Binder variants against a MoaD/ThiS family protein

The target is a MoaD/ThiS family protein from Gammaproteobacteria: MTRPEYSSDMTTQVIFSSELQRVTGVRETNVEAEDYRSLVSEITDRYKELMATDIMDMSVAINGEIITEPMLEKISPGSEVHFLYRIEGG

The starting design is an 87-residue minibinder: MSSRERRGRRRRLRRVLARLGVIVAKAREAGEPEATIARVVELAGRVFARAGAHRQEQLLRVLQDFRDNPPTPAIMKALFQYLRQLQ

Computed backbone of the complex, before any changes:
């Protein structure tokens, strides 16, 4: 019955890299996904012009932590996910 | 360093400073601690100073993404981690 007054939204905020924004036309969106794979699927379902590889080629930060191997990563409701330019060696 | 290389370095520096300026302004407006902002600026400066042209271009790509993101504690944490990767 009781809900905390600072309960986050039940969704996760996704902020696109500049590169992805050029395809989506928006800076951010909200998703209900609770893991990385589901998040990618939800985004590609919503933005038909994006391929899953476009997203998976980006670096990803979840709640400020850059995740190097995100495929099995869980995402708690109300999280903040950033897609960022991927730094490559040399 | 050649004259062409020096001009390229100055151009990249101006662009870095412009993007950092926007990031700093947004972070201040959002209430991020001055100490956090100062550490980010200092680290970005060190990365630029030590890097060759390729790494400086990577720094610009990174700063573009952070300039265009909302200035949250999470994004500031991610920016610091990114700058350490470029170091």
């Amino acid at each position: 019955m009781t809900r905390p007054e600072y309960s986050s939204d039940m969704t996760t905020q996704v902020i696109f890299s500049s590169e992805l924004q050029r395809v989506t036309g928006v800076r951010e969106t909200n998703v209900e996904a609770e893991d990385y794979r589901s998040l990618v699927s939800e985004i590609t379902d919503r933005y038909k012009e994006l391929m899953a590889t476009d997203i998976m080629d980006m670096s990803v930060a979840i709640n400020g932590e850059i995740i190097t191997e995100p495929m099995l990563e869980k995402i708690s409701p109300g999280s903040e996910v950033h897609f960022l330019y991927r730094i490559e060696g040399g | 360093m050649s004259s062409r290389e020096r001009r390229g370095r100055r151009r990249r520096l101006r662009r870095v400073l412009a993007r950092l300026g926007v990031i700093v302004a947004k972070a201040r407006e959002a209430g991020e601690p001055e100490a956090t902002i100062a550490r980010v600026v200092e680290l970005a400066g060190r990365v630029f100073a030590r890097a060759g042209a390729h790494r400086q271009e990577q720094l610009l790509r990174v700063l573009q993404d952070f300039r265009d993101n909302p200035p949250t504690p999470a994004i500031m944490k991610a920016l610091f981690q990114y700058l350490r990767q470029l170091q």

All structures and outcomes here come from a model's predictions rather than measurements, and real binding may differ.

1. What does Asp68→Thr/Asn69→Leu/Gln85→Ser do to the starting binder? Asp68 hydrogen-bonds to target Ser18 and, through its backbone, Arg27. Asn69 rests on target Ile15, and Gln85 on target Ile87. Result: Computed binding goes down sharply. The variant cannot be placed reliably on the target, so its contacts offer no explanation, and no single swap can be blamed.

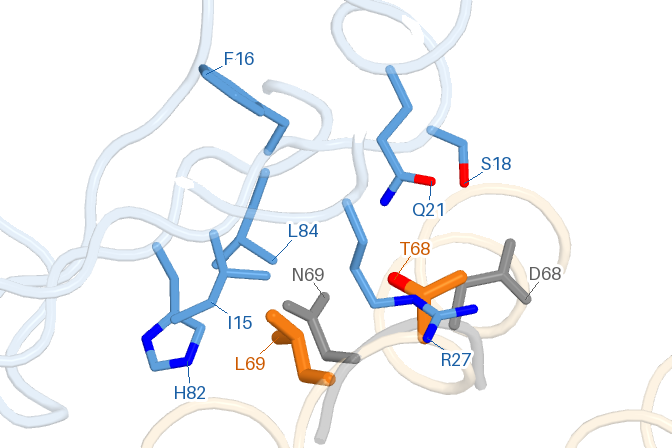
Asn69→Leu/Asp68→Thr is laid onto the earlier design's pose, with old side chains gray, new ones orange and target residues, including Ile15, Ser18 and Arg27, blue. In every panel, a dashed line is a polar contact in that particular model; some don't hold up in repeat predictions, and the text doesn't count them.

2. How does Thr72→Met fare? This loop threonine hydrogen-bonds to target Glu80. Result: Computed binding goes up, making this the best design so far. Met72 only grazes the target, but in helix 3 Arg55 now meets target Ile87 and Gln58 hydrogen-bonds to target Tyr85. The benefit may come from a shift in how the binder sits.

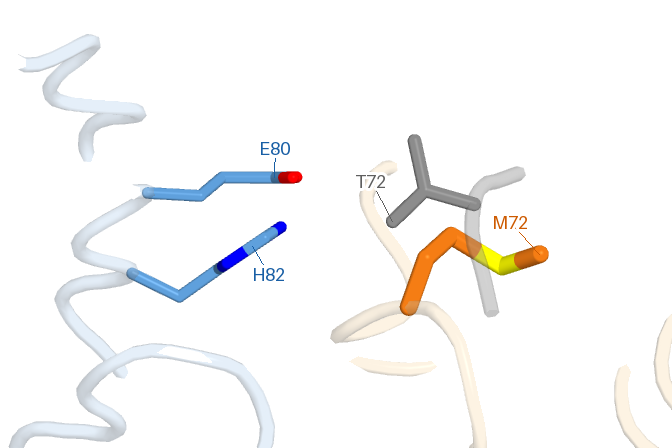
Thr72→Met is shown beside target Glu80 and His82.

3. What follows from Arg61→Lys/Tyr82→Glu/Gln85→Leu? Arg61 forms a salt bridge with target Glu19 and a hydrogen bond with target Tyr85. In helix 4, Tyr82 bonds to the target backbone at Tyr85 and Ile87, while Gln85 brushes target Ile66. Result: Computed binding goes far down. Lys61 keeps the salt bridge and Leu85 meets target Ile87, but Glu82 trades the backbone bonds for a bond to target Ser59. Its charge may be costly beside nonpolar target Ile66, though this step does not isolate it.

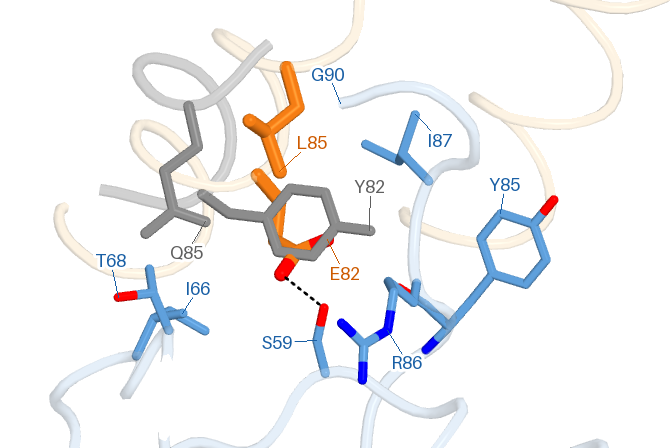
Tyr82→Glu/Gln85→Leu appears with target Ser59, Ile66, Tyr85 and Ile87.

4. What is the effect of Asn69→Phe? The loop asparagine touches target Ile15 and hydrogen-bonds to target Arg27. Result: Computed binding goes down steeply. Phe69 lies against target Ile15, His82 and Leu84, while binder Arg55 and Gln58 lose contacts. In this particular design, the ring may disturb the seating of helix 3.

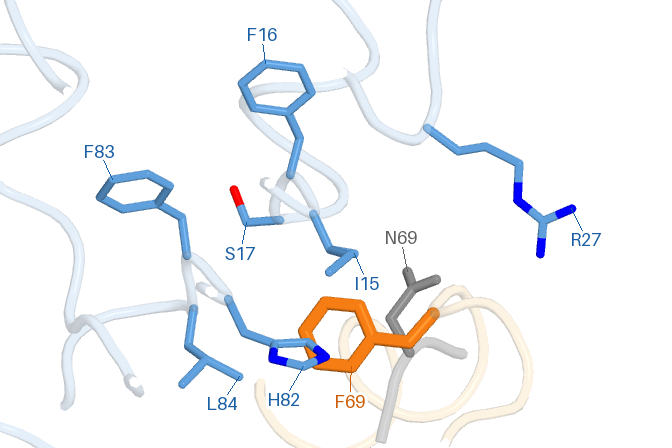
Asn69→Phe is drawn among target Ile15, Arg27, His82 and Leu84.

5. What happens with Arg55→Ile/Gln58→Asn/Gln85→Phe? Arg55 bonds to the backbone of target Glu88, Gln58 bonds to target Tyr85, and Gln85 skims target Ile66 and Thr68. Result: Computed binding goes down by a wide margin, and no dependable bound arrangement emerges. Shortening two polar side chains on helix 3 might contribute, but the cause is unresolved.

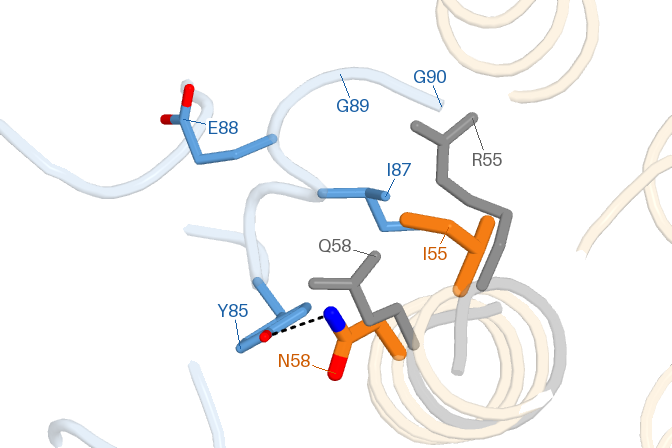
Gln58→Asn/Arg55→Ile is shown near target Tyr85, Ile87 and Glu88.

6. How does Asn69→Phe/Met72→Thr/Tyr82→Met compare? Asn69 bonds to target Arg27, Met72 grazes target Glu80 and His82, and Tyr82 leans on target Ser59 and Ile66 while bonding to nearby backbone. Result: Computed binding goes up, and all three swaps enter the best design so far. Phe69 covers target Ile15, His82 and Leu84, Thr72 regains its bond to target Glu80, and Met82 settles against target Ile66, Leu84 and Ile87. Flexible, nonpolar methionine plausibly suits that patch. The contrast with step 4 suggests that Phe69's effect depends on its surroundings.

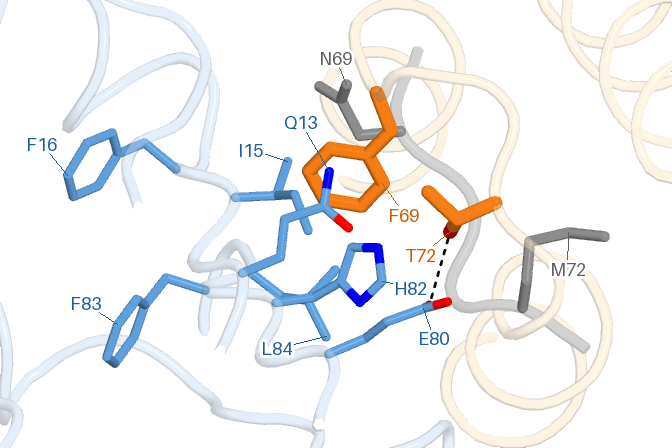
Asn69→Phe/Met72→Thr appears with target Ile15, Glu80, His82 and Leu84.

7. What comes of Arg55→Gly/Asp68→Asn/Leu86→Tyr? Arg55 now just brushes target Ile87 and Glu88, Asp68 bonds to target Ser18 and Arg27, and Leu86 rests on target Ile87. Result: Computed binding goes down greatly. Gly55 makes no lasting contact, Asn68 keeps only the bond to target Ser18, and Tyr86 stays on target Ile87. Glycine may loosen helix 3, or the bulky tyrosine may displace helix 4, where Gln81 loses contacts.

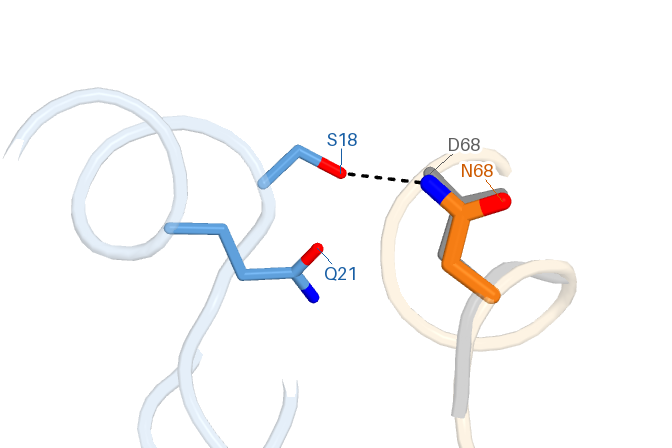
Asp68→Asn is shown beside target Ser18 and Gln21.

8. What does Pro73→Leu do? This proline at the start of helix 4 scarcely reaches target Glu80. Result: Computed binding stays about level, and the swap is not kept. Leu73 has no consistent target contact, which probably explains the indifference.

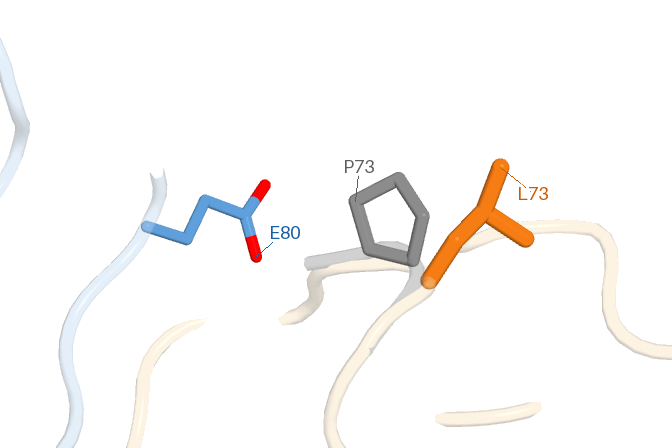
Pro73→Leu is drawn with target Glu80.

9. How does the design respond to Asp65→Thr? From helix 3, Asp65 touches target Ser17 and Leu84 and hydrogen-bonds to target Ser18 and the backbone of target Tyr85. Result: Computed binding is essentially unchanged, and aspartate stays. Thr65 retains only the contact with target Leu84. New packing by binder Phe69 and Ile75 may offset the missing bonds.

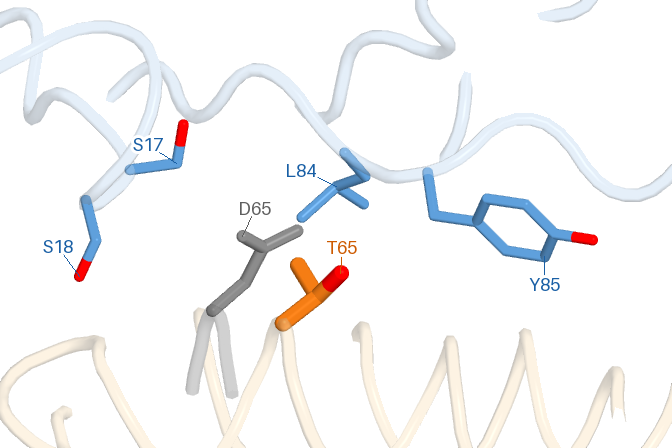
Asp65→Thr appears with target Ser17, Ser18, Leu84 and Tyr85.

10. What about Asp65→Glu? The same aspartate bonds to both the side chain and the backbone of target Ser18. Result: Computed binding goes down. Glu65 keeps the backbone bonds, but neither it nor binder Asp68 now bonds to the serine's side chain. With the charge unchanged, the extra length probably fits poorly.

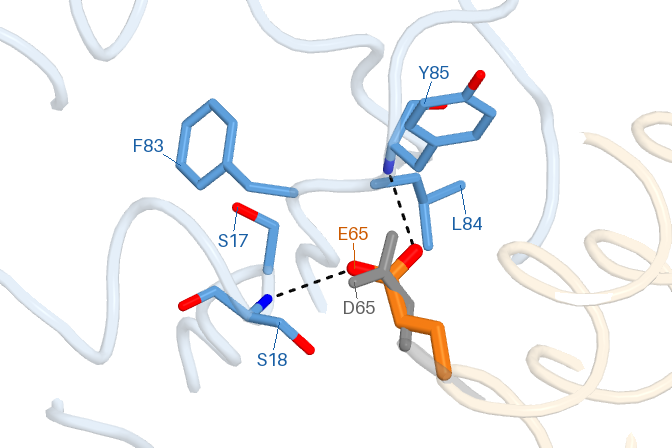
Asp65→Glu is shown among target Ser17, Ser18, Leu84 and Tyr85.

11. Where does Gln85→Leu lead? The glutamine, near the end of helix 4, lies against target Ile87. Result: Computed binding holds roughly steady, and the swap is left out. Leu85 touches the same residue, so a more hydrophobic side chain seems to add little here.

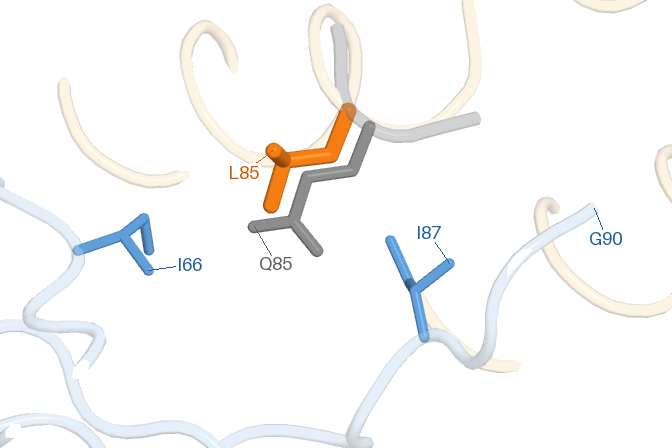
Gln85→Leu is drawn near target Ile66, Ile87 and Gly90.

12. What is the effect of Gly52→Ser? This loop glycine has no regular contact with the target. Result: Computed binding hardly moves, and glycine remains. Ser52 also stays clear, so its hydroxyl presumably has nothing to offer the interface.

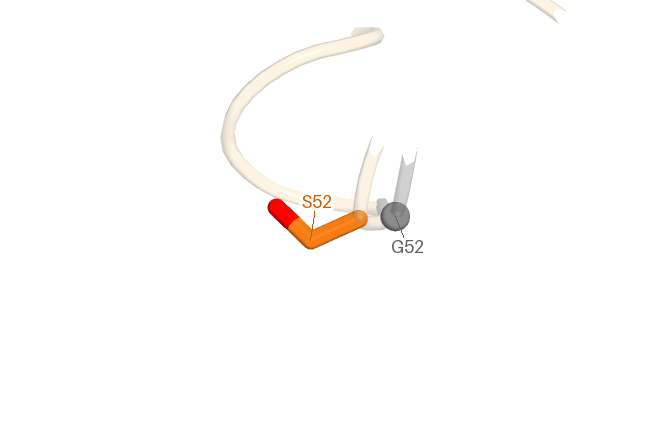
Gly52→Ser is shown with no target residue close enough to draw.

13. How does Phe69→His fare? The phenyl ring sits against target Ile15, His82 and Leu84. Result: Computed binding is much the same, and phenylalanine is retained. His69 touches target Ile15 and Arg27 and bonds to the backbone of target Phe16, perhaps exchanging nonpolar packing for a polar contact of similar worth.

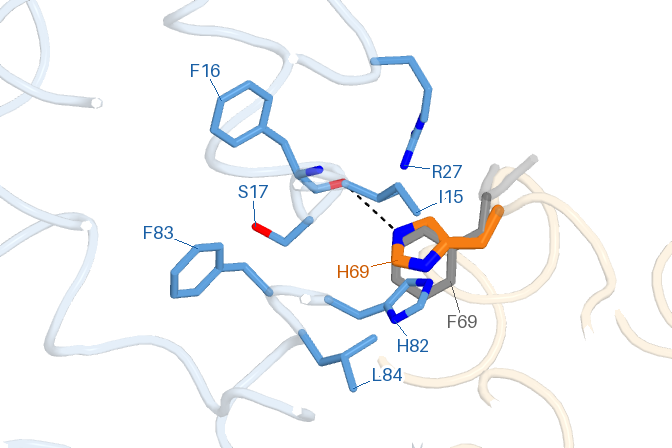
Phe69→His appears among target Ile15, Phe16, Arg27 and His82.

14. What happens with Gln81→Ile? In helix 4, Gln81 lies on target Ile66 and hydrogen-bonds to the target backbone at Gly64 and Ile66. Result: Computed binding goes down. Ile81 still meets target Ile66 but has no amide to make those bonds, the likely reason for the loss. Binder Ala78 also parts from target Gly64.

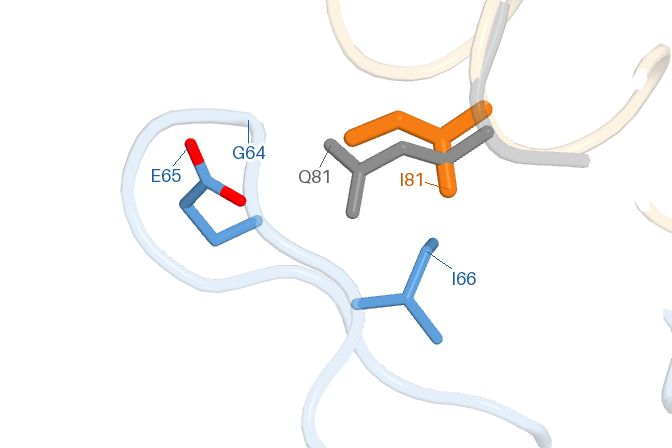
Gln81→Ile is shown beside target Gly64, Glu65 and Ile66.

15. What follows from Asp65→Ser/Phe69→Thr/Ala74→Asn? Asp65 bonds to target Ser18 and Tyr85, Phe69 covers target Ile15, His82 and Leu84, and Ala74 touches target Asn63. Result: This step sends computed binding down. Asn74 adds a bond to target Glu80, but Ser65 and Thr69 hardly reach the target. Shrinking both together may leave too little contact, though neither is tested alone.

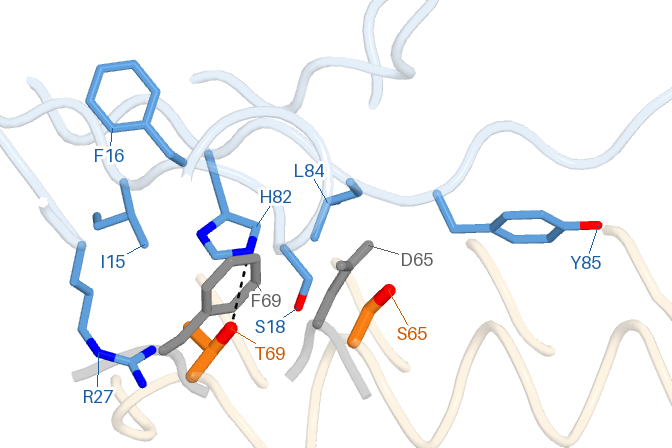
Phe69→Thr/Asp65→Ser is drawn with target Ile15, Ser18, His82 and Tyr85.

16. How does Phe66→Tyr/Ala78→Thr/Gln85→Arg compare? The old residues touch target Leu84, Gly64 and Ile87, respectively. Result: Computed binding comes out about even, and none is kept. Tyr66 and Thr78 hold the same partners, while Arg85 turns to target Ile66. New contacts from binder Asp68 may balance bonds lost by binder Asp65 and Thr72.

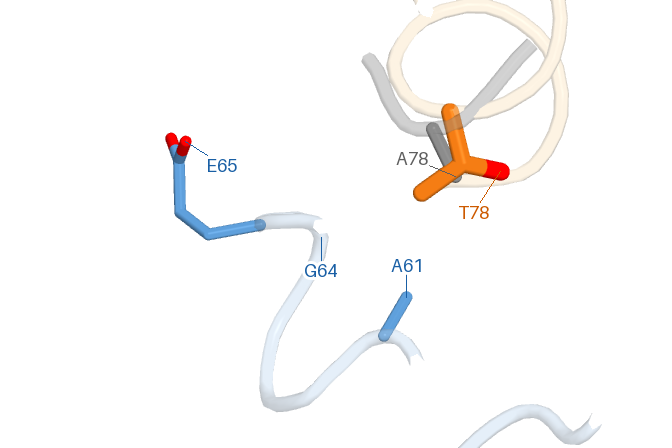
Ala78→Thr appears beside target Ala61, Gly64 and Glu65.

17. What does Arg55→Tyr/Asp65→Pro/Gln85→Asn do? Arg55 skims target Ile87 and Glu88, Asp65 bonds to target Ser18 and Tyr85, and Gln85 rests on target Ile87. Result: Computed binding goes down heavily. Tyr55 and Asn85 lack stable contacts, and Pro65 meets target Tyr85 without hydrogen bonding. Since threonine loses those bonds harmlessly, distortion of helix 3 by proline is a plausible cause, though the other swaps may contribute.

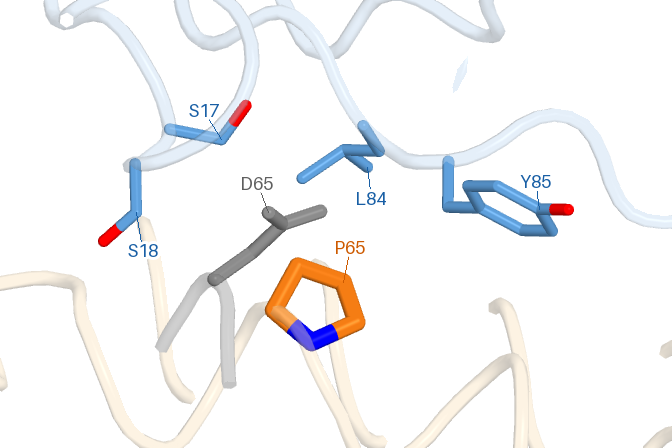
Asp65→Pro is shown with target Ser17, Ser18, Leu84 and Tyr85.

18. What comes of Phe69→Asn? The starting residue replaces the ring lying on target Ile15, His82 and Leu84. Result: Computed binding stays about the same, and Phe69 remains. Asn69 only brushes target Ile15, Phe16 and Arg27, so the ring appears dispensable. This variant differs from the start solely by Tyr82→Met, which points to methionine as the main source of the predicted gain to this point.

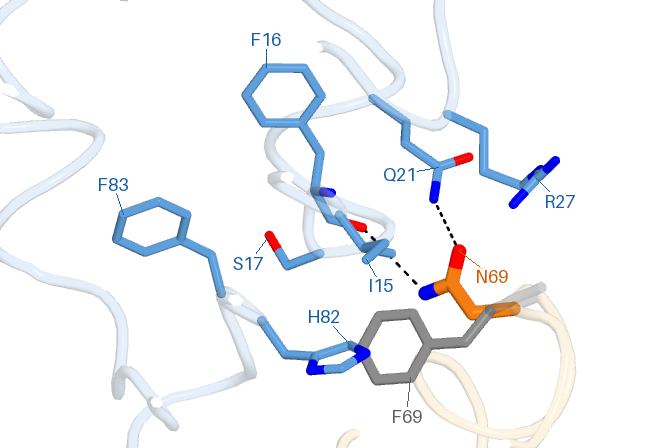
Phe69→Asn is drawn among target Ile15, Phe16, Arg27 and His82.

19. What is the effect of Ile75→Ser? In the best design so far, this helix 4 isoleucine has no persistent target contact. Result: Computed binding goes up, and the swap is kept. Ser75 rests against target His82, and binder Phe69 gains contact with target Ser17. The smaller side chain may let the surfaces settle together more comfortably.

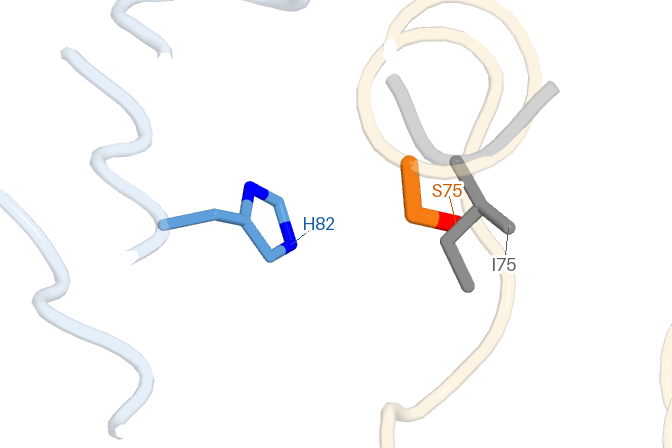
Ile75→Ser is shown beside target His82.

The best design overall carries Asn69→Phe/Ile75→Ser/Tyr82→Met, and its computed binding is far above that of the start: MSSRERRGRRRRLRRVLARLGVIVAKAREAGEPEATIARVVELAGRVFARAGAHRQEQLLRVLQDFRDFPPTPASMKALFQMLRQLQ

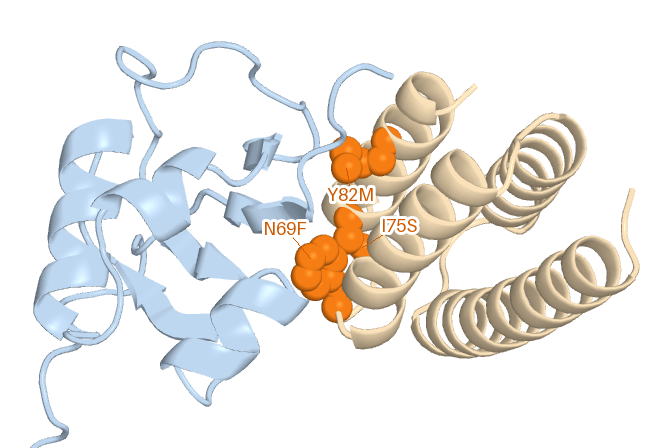
The whole final complex shows the target in pale blue, the binder in pale orange and the side chains that differ from the start as orange spheres.

The predictions favor a binder that meets this target with helices 3 and 4 and the loop between them. On helix 4, they favor flexible, nonpolar methionine at 82 against target Ile66, Leu84 and Ile87, glutamine at 81 to hydrogen-bond with the target backbone, and a small serine at 75 beside target His82. Binder Asp65 and Asp68 supply hydrogen bonds around target Ser18, although threonine does about as well at 65, and binder Thr72 bonds to target Glu80. Alongside binder Thr72 and Met82, position 69 accepts phenylalanine, histidine or asparagine, and the single swaps at 52, 73 and 85 matter little.

The predictions disfavor the longer glutamate at binder position 65, isoleucine at 81, and Phe69 together with Met72 and Tyr82. Proline at 65, glutamate at 82 and replacements of Arg55 or Asp68 also call for caution, although their large computed losses appear only in combination with other swaps.